Editing a nanobody against the flavin reductase HsaB

A surface that mixes hydroxyl groups, exposed backbone and charged residues with hydrophobic side chains poses an awkward problem: a binder has to cover the greasy parts while compensating the polar groups for the water they lose. This site on HsaB, the reductase subunit of a bacterial flavin-dependent monooxygenase, presented such a surface. All structures and outcomes here were computed rather than measured, so every effect on binding is a prediction.

Target sequence: MTVVTTVTDAGEPVGLTANSFSSVSLEPPLVLFCLDRSSHNLDAFRASGRFAVNVLGDEQRDLSVRFSTTIGDRWDGVAWERWETGAPVLDGCLATLDCETEAVHDGGDHVILVGRVKRLASTADGKPLLYFRGNYATVED

Starting nanobody: QLQLVESGGGLVQAGGSMRLSCAASRNFDNFEMGWHRQAPGKQRELVAKIFYEFTDYADSVKGRFTISRDNTKNTVYLQMNSLKVEDTAVYYCAARDVFEGKRYWGQGTQVTVSS

Co-folded model of the target and the binder:
């Protein structure tokens, strides 16, 4: 599970939980995620030219829930910082990829955002937060 | 493949109370659940929505209506208090898959508020 993040033209943080993330290329380093066309955040992601992919660890289910809804102030109490692109980098994630938007493609009821990775951080330890058969899960050792 | 079945509608006097229920065919943890209504000759409008502890209401029902959920029964409720004639509508249970975006609707239940 990931939280993808960007900023508005006004500098406001934007985030949403996404379960569609994939590597695309090593050279140049490209990744993608898919965004539902009904998302309230679509315009921000299309216009900003940047996004971060925050790969959640198994201890971060609350972040996944928080960024899955349009209700309330999702950013209240969330620890984050800025890297090179200015997209919010969430604290404590399993991995984070700070991206400049390379392309946006039509994908039916979704759009496909391709990002060129400007900075990557990951932890050597930890287990990913999984989503399987409608439920949150984790990898067993 | 989520099925939603509303119940609890009917006739009620203005100022009265009524509770609607929506039974889901399976677990709805990853669904933003809600109630919409459609009065005769009007467009369907959002009444209330809930996701985990997050709730939101239409301005016209704030302070009078309460949405809640019982995950053990796969059921969402709408408690309607201080009912007004303008609350007369067909009430629909709705679910939105927060990851896939797909929406599911119940068949609706009629609520009629008489003066």
């Amino acid at each position: 599970m990931t939280v993808v993040t960007t900023v508005t033209d006004a500098g406001e943080p934007v985030g949403l939980t996404a379960n569609s993330f994939s590597s695309v290329s090593l050279e140049p380093p490209l990744v993608l995620f898919c965004l539902d066309r009904s998302s309230h955040n679509l315009d921000a992601f299309r216009a900003s030219g940047r996004f971060a992919v925050n790969v959640l660890g198994d201890e971060q289910r609350d972040l996944s829930v928080r960024f899955s809804t349009t209700i309330g102030d999702r950013w209240d109490g969330v620890a984050w910082e800025r890297w090179e692109t200015g997209a919010p980098v969430l604290d404590g994630c399993l991995a984070t990829l700070d991206c400049e938007t390379e392309a946006v493609h039509d994908g039916g009821d979704h759009v496909i955002l391709v990002g060129r990775v400007k900075r990557l951080a990951s932890t050597a330890d930890g287990k990913p937060l999984l989503y399987f058969r409608g439920n949150y899960a984790t990898v067993e050792d | 493949q989520l099925q939603l079945v509303e119940s609890g509608g009917g006739l009620v006097q203005a100022g009265g109370s009524m509770r609607l229920s929506c039974a889901a065919s399976r677990n709805f943890d990853n669904f933003e659940m809600g109630w919409h209504r459609q009065a005769p000759g009007k467009q369907r409008e959002l009444v209330a929505k809930i996701f985990y502890e997050f709730t939101d209401y239409a301005d016209s029902v704030k302070g009078r209506f309460t949405i809640s959920r019982d995950n053990t029964k796969n059921t969402v409720y709408l408690q309607m208090n201080s009912l007004k004639v303008e609350d007369t509508a067909v009430y629909y249970c709705a679910a939105r898959d927060v990851f896939e975006g797909k929406r599911y609707w119940g068949q609706g239940t009629q609520v009629t508020v008489s003066s």

Residues are numbered sequentially along each chain, without an antibody numbering scheme. In the starting model, binder Glu32 in CDR1 hydrogen-bonded to target Thr69 and Thr70, and binder Lys49 also bonded to that Thr70. The CDR2 aromatics Phe51, Tyr52 and Phe54 lay along the target stretch from Arg61 to Ile71. In CDR3, Val98 rested on target Ser68, and Phe99 on target Met1, Thr17 and Tyr131. Each mutant was compared with the best nanobody so far, called the parent sequence.

Asn30Tyr/Phe51Thr/Gly101Lys, when placed in the parent sequence, shifted predicted binding unfavorably. Binder Asn30 had hydrogen-bonded to target Tyr131, Phe51 had covered target Val65, Ser68 and Thr69, and Gly101 had only grazed target Asp36. The mutant could not be positioned reliably, and no single edit could be blamed.

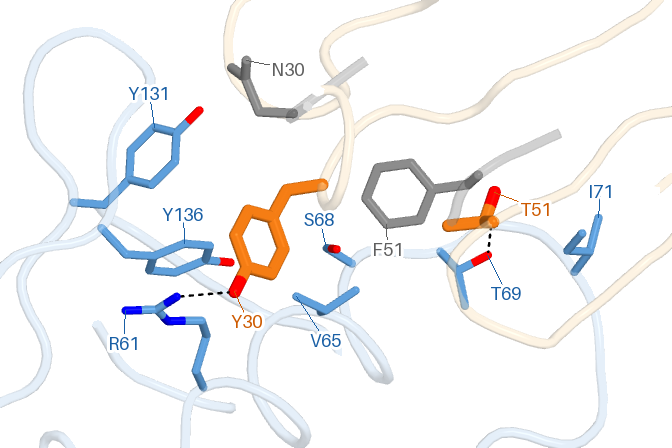
Phe51Thr and Asn30Tyr near target Val65, Ser68, Thr69 and Tyr131, with old side chains gray, new ones orange and target residues blue. The close-ups each come from a single predicted structure, whose polar contacts are dashed; the text counts only contacts that most of the models share.

The Glu32Thr mutant gave a loss in predicted affinity. The glutamate had bonded to target Thr69 and Thr70, including the latter's backbone, and leaned on target Ile71. No trustworthy complex emerged, but a short, neutral threonine would plausibly struggle to replace a carboxylate reaching into that loop.

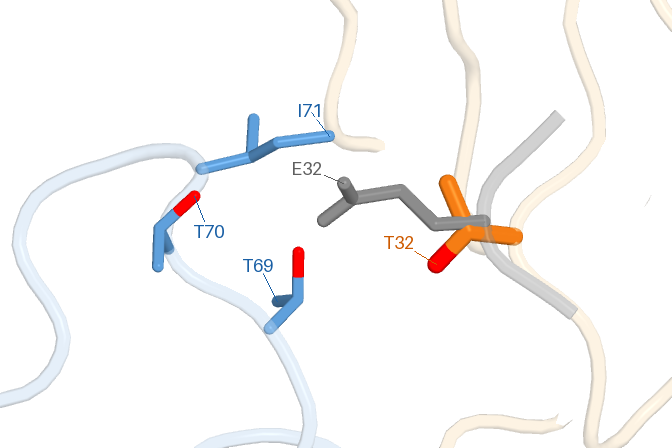
Glu32Thr beside target Thr69, Thr70 and Ile71.

Predicted binding under Asn30Glu/Tyr52Glu was roughly preserved, and the parent sequence stayed. Binder Glu30 kept the hydrogen bond to target Tyr131. Binder Glu52 replaced tyrosine's hydrogen bond to target Arg61 with a salt bridge and still touched target Val65, though binder Phe51 lost that valine. The new charge pair may have done little more than repay its desolvation.

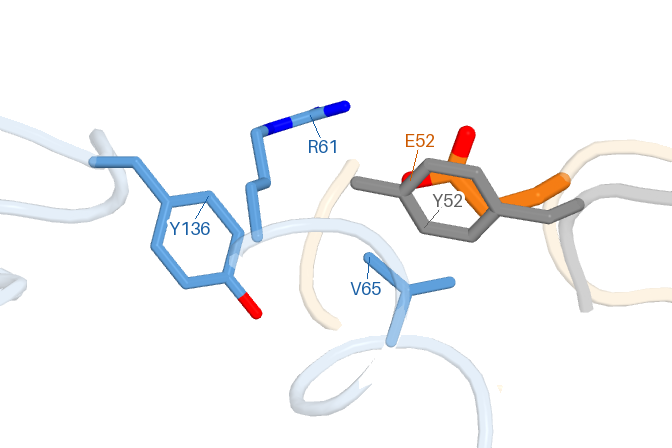
Tyr52Glu with target Arg61, Val65 and Tyr136.

In the Phe54Tyr/Asp56Tyr/Arg96Trp mutant, modelled recognition of the target improved over the parent sequence, and all three edits were carried forward. Binder Tyr54 kept the contacts with target Thr69 and Ile71 and extended to Val65 and Arg66. Binder Asp56 and Arg96 had hardly reached the surface, whereas Tyr56 settled on target Ile71 and Trp96 on target Thr70. Trading poorly engaged charges for broad rings probably buried more of the loop, although the credit could not be divided. The gain came despite binder Glu53 now lying near the like charge of target Asp62.

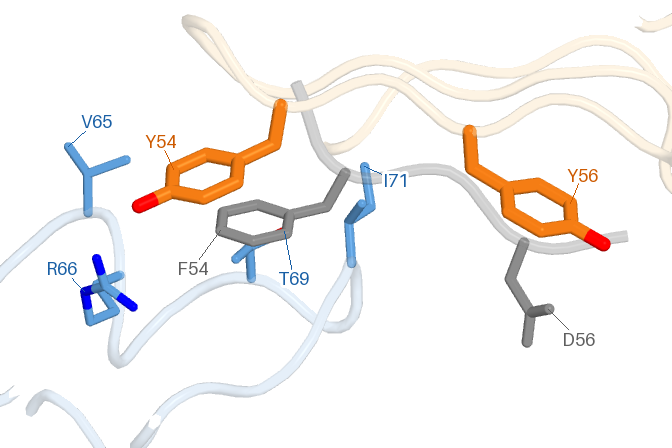
Phe54Tyr and Asp56Tyr with target Val65, Arg66, Thr69 and Ile71.

Adding Thr55Ile/Glu100Ser to the parent sequence moved predicted binding in a favorable direction, and both edits were kept. Binder position 55 only brushed target Ile71 before and after. In CDR3, Glu100 had been marginally in touch with target Asp36, while Ser100 bonded through its backbone to target Ser38. Binder Asn30 lost its packing against target Tyr131. Removing a negative charge near an aspartate may have helped, but neither edit was tested alone.

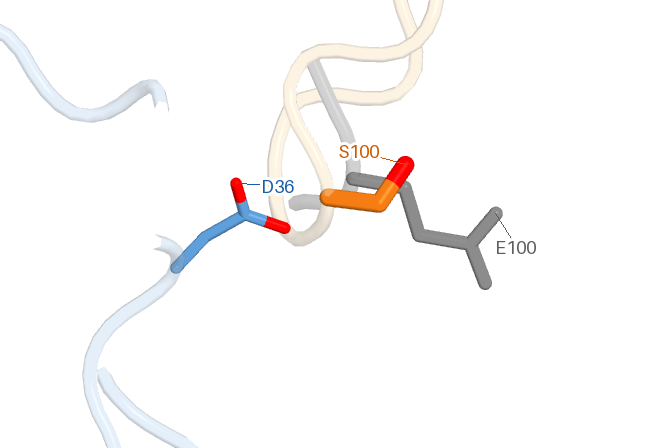
Glu100Ser near target Asp36.

Asn30Glu came out about level in predicted affinity and was not adopted. Where the asparagine now scarcely met target Tyr131, glutamate lay against both Tyr131 and Tyr136. Binder Phe51 meanwhile lost target Ser68, so the changes may have offset each other.

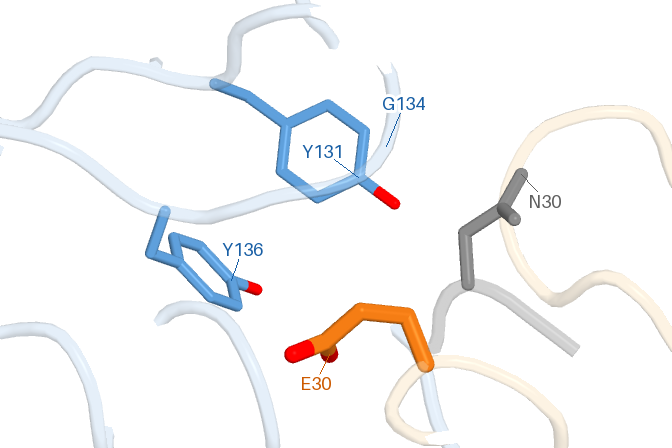
Asn30Glu with target Tyr131, Gly134 and Tyr136.

Computed binding under Phe51Ser/Phe99Tyr was severely impaired. Binder Phe51 had sat on target Val65, Ser68 and Thr69, and Phe99 on target Met1, Thr17 and Tyr131. Serine removed one ring, and tyrosine added a hydroxyl to the other. Either could have been costly, and there was no dependable bound structure to inspect.

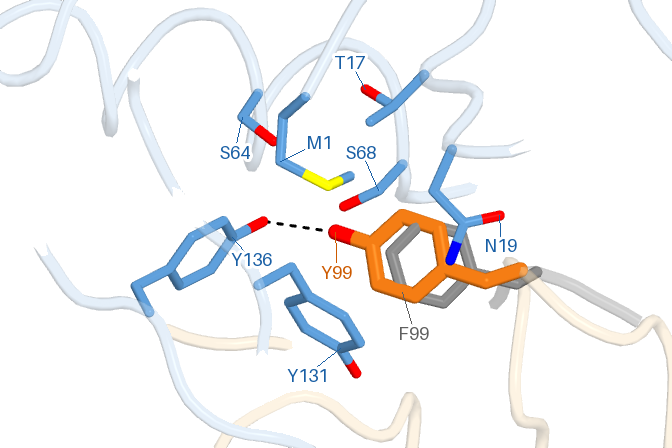
Phe99Tyr among target Met1, Thr17, Asn19 and Tyr131.

In the Phe51Ile mutant, predicted recognition was far poorer than in the parent sequence. This edit isolated the ring over target Val65, Ser68 and Thr69, and again no convincing complex formed. Hydrophobicity alone seemed insufficient, perhaps because a branched side chain cannot lie across the end of the target helix as a flat ring can.

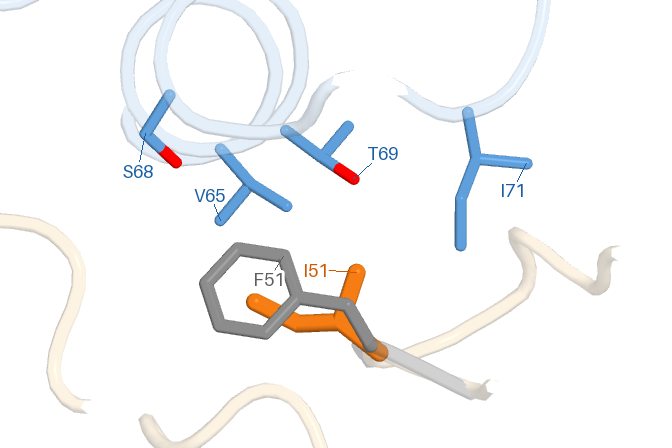
Phe51Ile with target Val65, Ser68, Thr69 and Ile71.

Glu32Gln/Phe99Leu, introduced into the parent sequence, weakened expected binding. Binder Gln32 still bonded to target Thr69 and Thr70 but lost the bond to the Thr70 backbone. Binder Leu99 held target Met1 and Tyr131 but no longer reached Thr17. Elsewhere, binder Asn30 gained target Tyr131 and Gly134, while binder Phe51 and Ser100 let go of target Ser68 and Ser38, respectively. Either the neutral amide or the smaller hydrophobe could have been responsible.

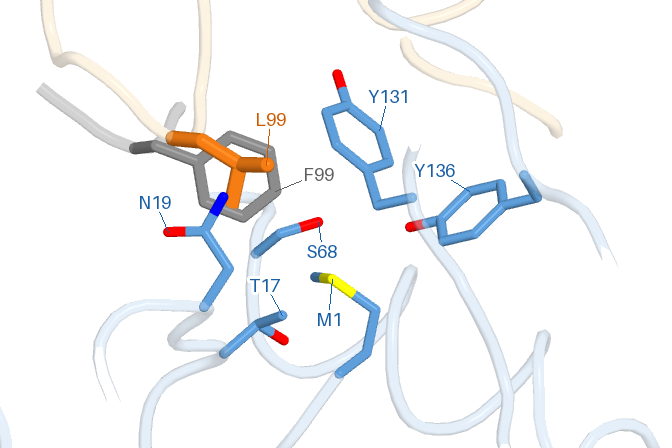
Phe99Leu among target Met1, Thr17, Asn19 and Tyr131.

Tyr54Gln produced a large loss in predicted affinity. The tyrosine had spanned target Val65, Arg66, Thr69 and Ile71, and glutamine retained only Ile71. Binder Phe51 also lost target Ser68, and Phe99 lost target Thr17. The ring apparently bridged helix and loop in a way that a slim, flexible amide could not.

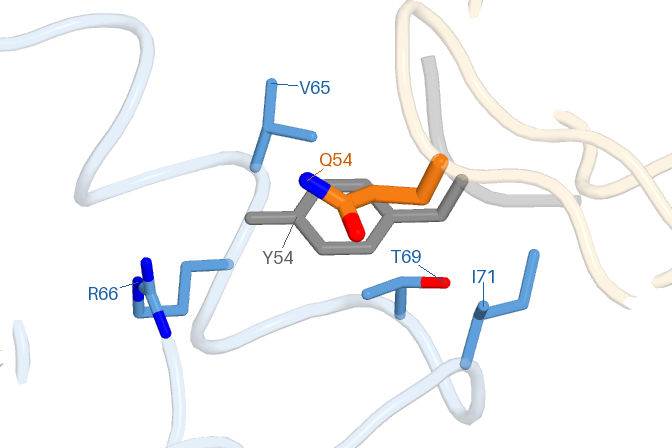
Tyr54Gln with target Val65, Arg66, Thr69 and Ile71.

Modelled binding under Glu32Ser/Glu53Met was greatly impaired, with no reliable placement on the target. Methionine removed the binder charge near target Asp62, which ought to ease repulsion, but serine removed the carboxylate that had held target Thr69 and Thr70. Given the Glu32Thr result, the serine was the likelier cause, though this pair could not establish it.

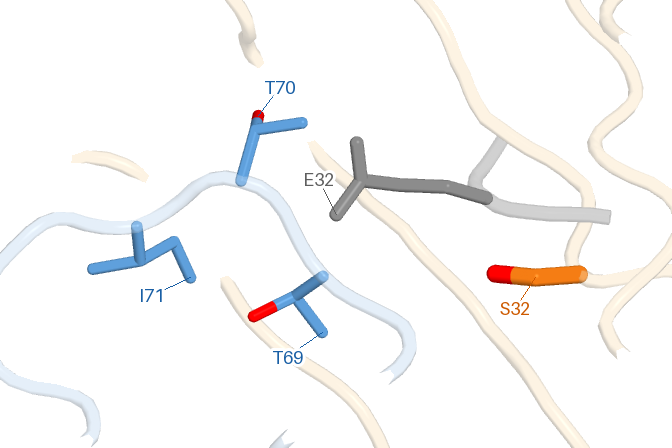
Glu32Ser beside target Thr69, Thr70 and Ile71.

In the Glu32His mutant, computed recognition fell far below that of the parent sequence. The binding geometry was too uncertain to show new contacts. Histidine can form hydrogen bonds, but its rigid, largely neutral ring presumably could not reproduce glutamate's grip on target Thr69 and Thr70.

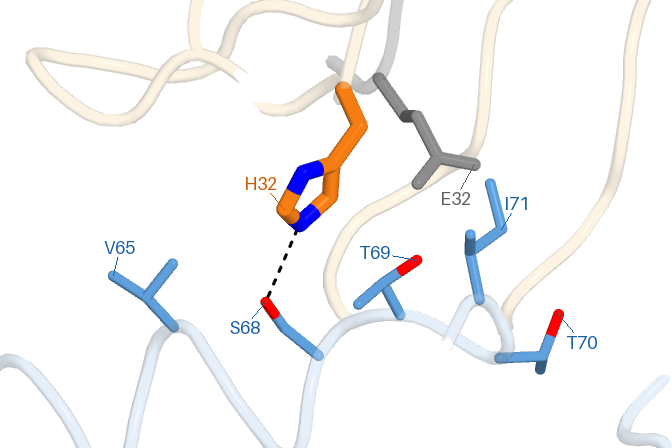
Glu32His with target Ser68, Thr69, Thr70 and Ile71.

Placing Glu32Asn in the parent sequence shifted predicted binding sharply for the worse, again without a credible complex. Asparagine lacks glutamate's charge and is a methylene shorter. Since the longer glutamine had kept some bonding to target Thr69 and Thr70, reach probably mattered here.

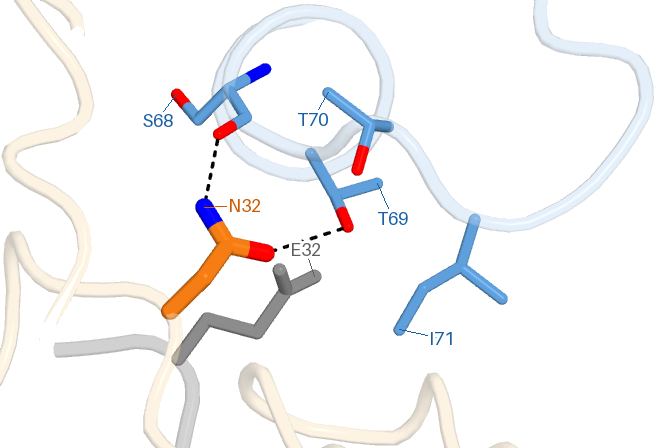
Glu32Asn with target Ser68, Thr69, Thr70 and Ile71.

The Tyr52His/Val98Pro/Phe99Met mutant gave near parity in predicted affinity and was not retained. Binder Tyr52 had by now been resting on target Arg61, Val65 and Tyr136, of which histidine kept only Val65. Binder Pro98 still met target Ser68, and Met99 matched phenylalanine's contacts with target Met1, Thr17 and Tyr131. Binder Asn30 picked up target Tyr131, Gly134 and Tyr136, while binder Ser100 lost its hydrogen bond. In this combination, a long, pliable hydrophobe seemed able to stand in for the ring at 99.

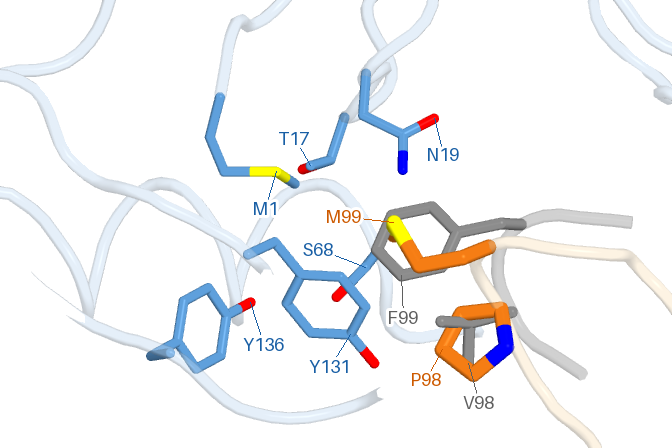
Phe99Met and Val98Pro with target Met1, Thr17, Ser68 and Tyr131.

Binding under Asn30Leu/Tyr52Met was predicted to be impaired. Binder Leu30 pressed on target Tyr131, which asparagine had only skimmed. Binder Met52 kept target Val65 and Tyr136 but lost Arg61, and the bond from binder Ser100 to target Ser38 disappeared. The previous mutant had tolerated similar losses, so the contacts did not explain this result.

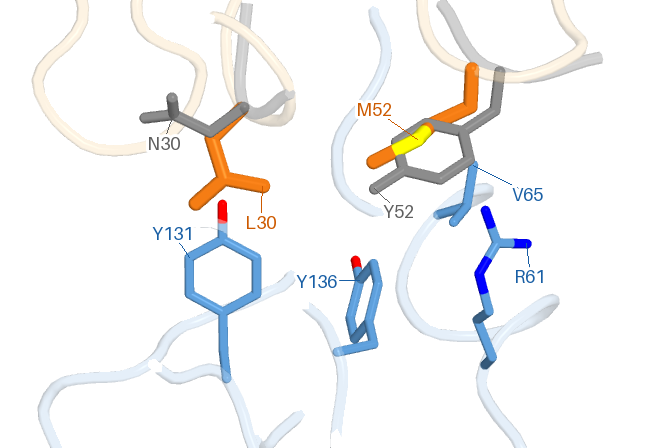
Tyr52Met and Asn30Leu with target Arg61, Val65, Tyr131 and Tyr136.

In the Ser100Lys mutant, predicted recognition was about equal to that of the parent sequence, and serine stayed. Lysine gave up the backbone bond to target Ser38 and made only glancing contact with target Asp36, forming no salt bridge. That hydrogen bond therefore looked dispensable.

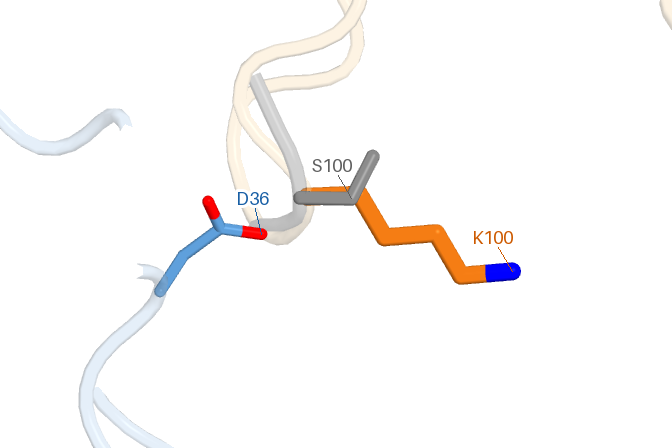
Ser100Lys near target Asp36.

Val98Tyr, when placed in the parent sequence, shifted predicted binding favorably and was kept. Valine had touched only target Ser68. Tyrosine retained that contact, lay against target Thr17 and hydrogen-bonded to its backbone. Binder Asn30 also gained packing on target Tyr131 and Tyr136 and a bond to the Gly134 backbone, while binder Phe51, Tyr52 and Ser100 lost target Ser68, Arg61 and Ser38, respectively. A longer side chain with a polar tip probably suited a spot offering both surface to cover and backbone to bond.

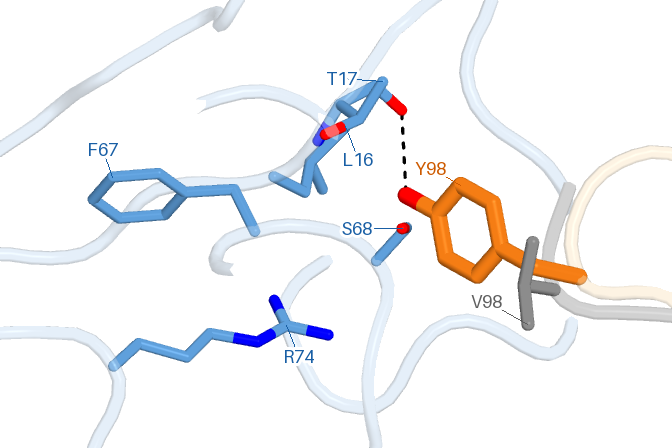
Val98Tyr with target Leu16, Thr17, Phe67, Ser68 and Arg74.

The best design overall thus carried Phe54Tyr/Thr55Ile/Asp56Tyr/Arg96Trp/Val98Tyr/Glu100Ser. It was predicted to bind far better than the starting nanobody, although confidence in its modelled interface was only moderate.

Final nanobody: QLQLVESGGGLVQAGGSMRLSCAASRNFDNFEMGWHRQAPGKQRELVAKIFYEYIYYADSVKGRFTISRDNTKNTVYLQMNSLKVEDTAVYYCAAWDYFSGKRYWGQGTQVTVSS

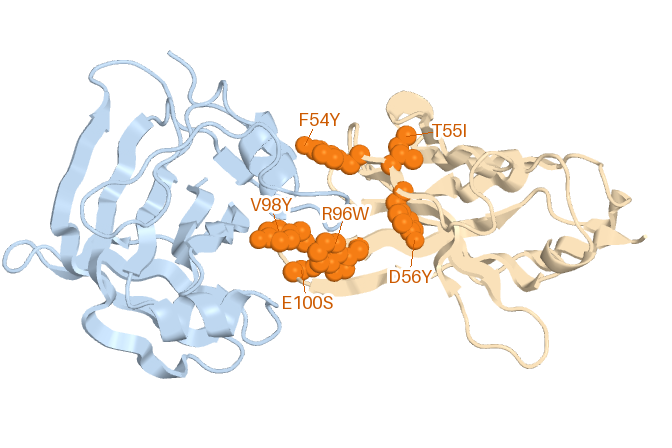
The whole final complex, with the target pale blue, the binder pale orange and side chains that differ from the start as orange spheres.

The predictions favored a polar anchor surrounded by aromatic rings. The anchor was binder Glu32, bonded to target Thr70 and its backbone alongside the unedited binder Lys49. Phenylalanine at binder position 51 and tyrosine at 54 covered target Val65 and Thr69, and tyrosine at 98 reached the backbone of target Thr17. Binder Tyr56 and Trp96 added cover over target Ile71 and Thr70, though they were supported only as part of a group. Position 99 appeared to suit a hydrophobe long enough to span target Met1, Thr17 and Tyr131. Binder positions 30, 52 and 100 accepted some polar or charged alternatives without benefit.

The predictions argued against shortening or neutralizing binder Glu32, replacing the ring at 51 with a branched aliphatic side chain, exchanging the ring at 54 for a flexible amide, and making 30 and 52 aliphatic together.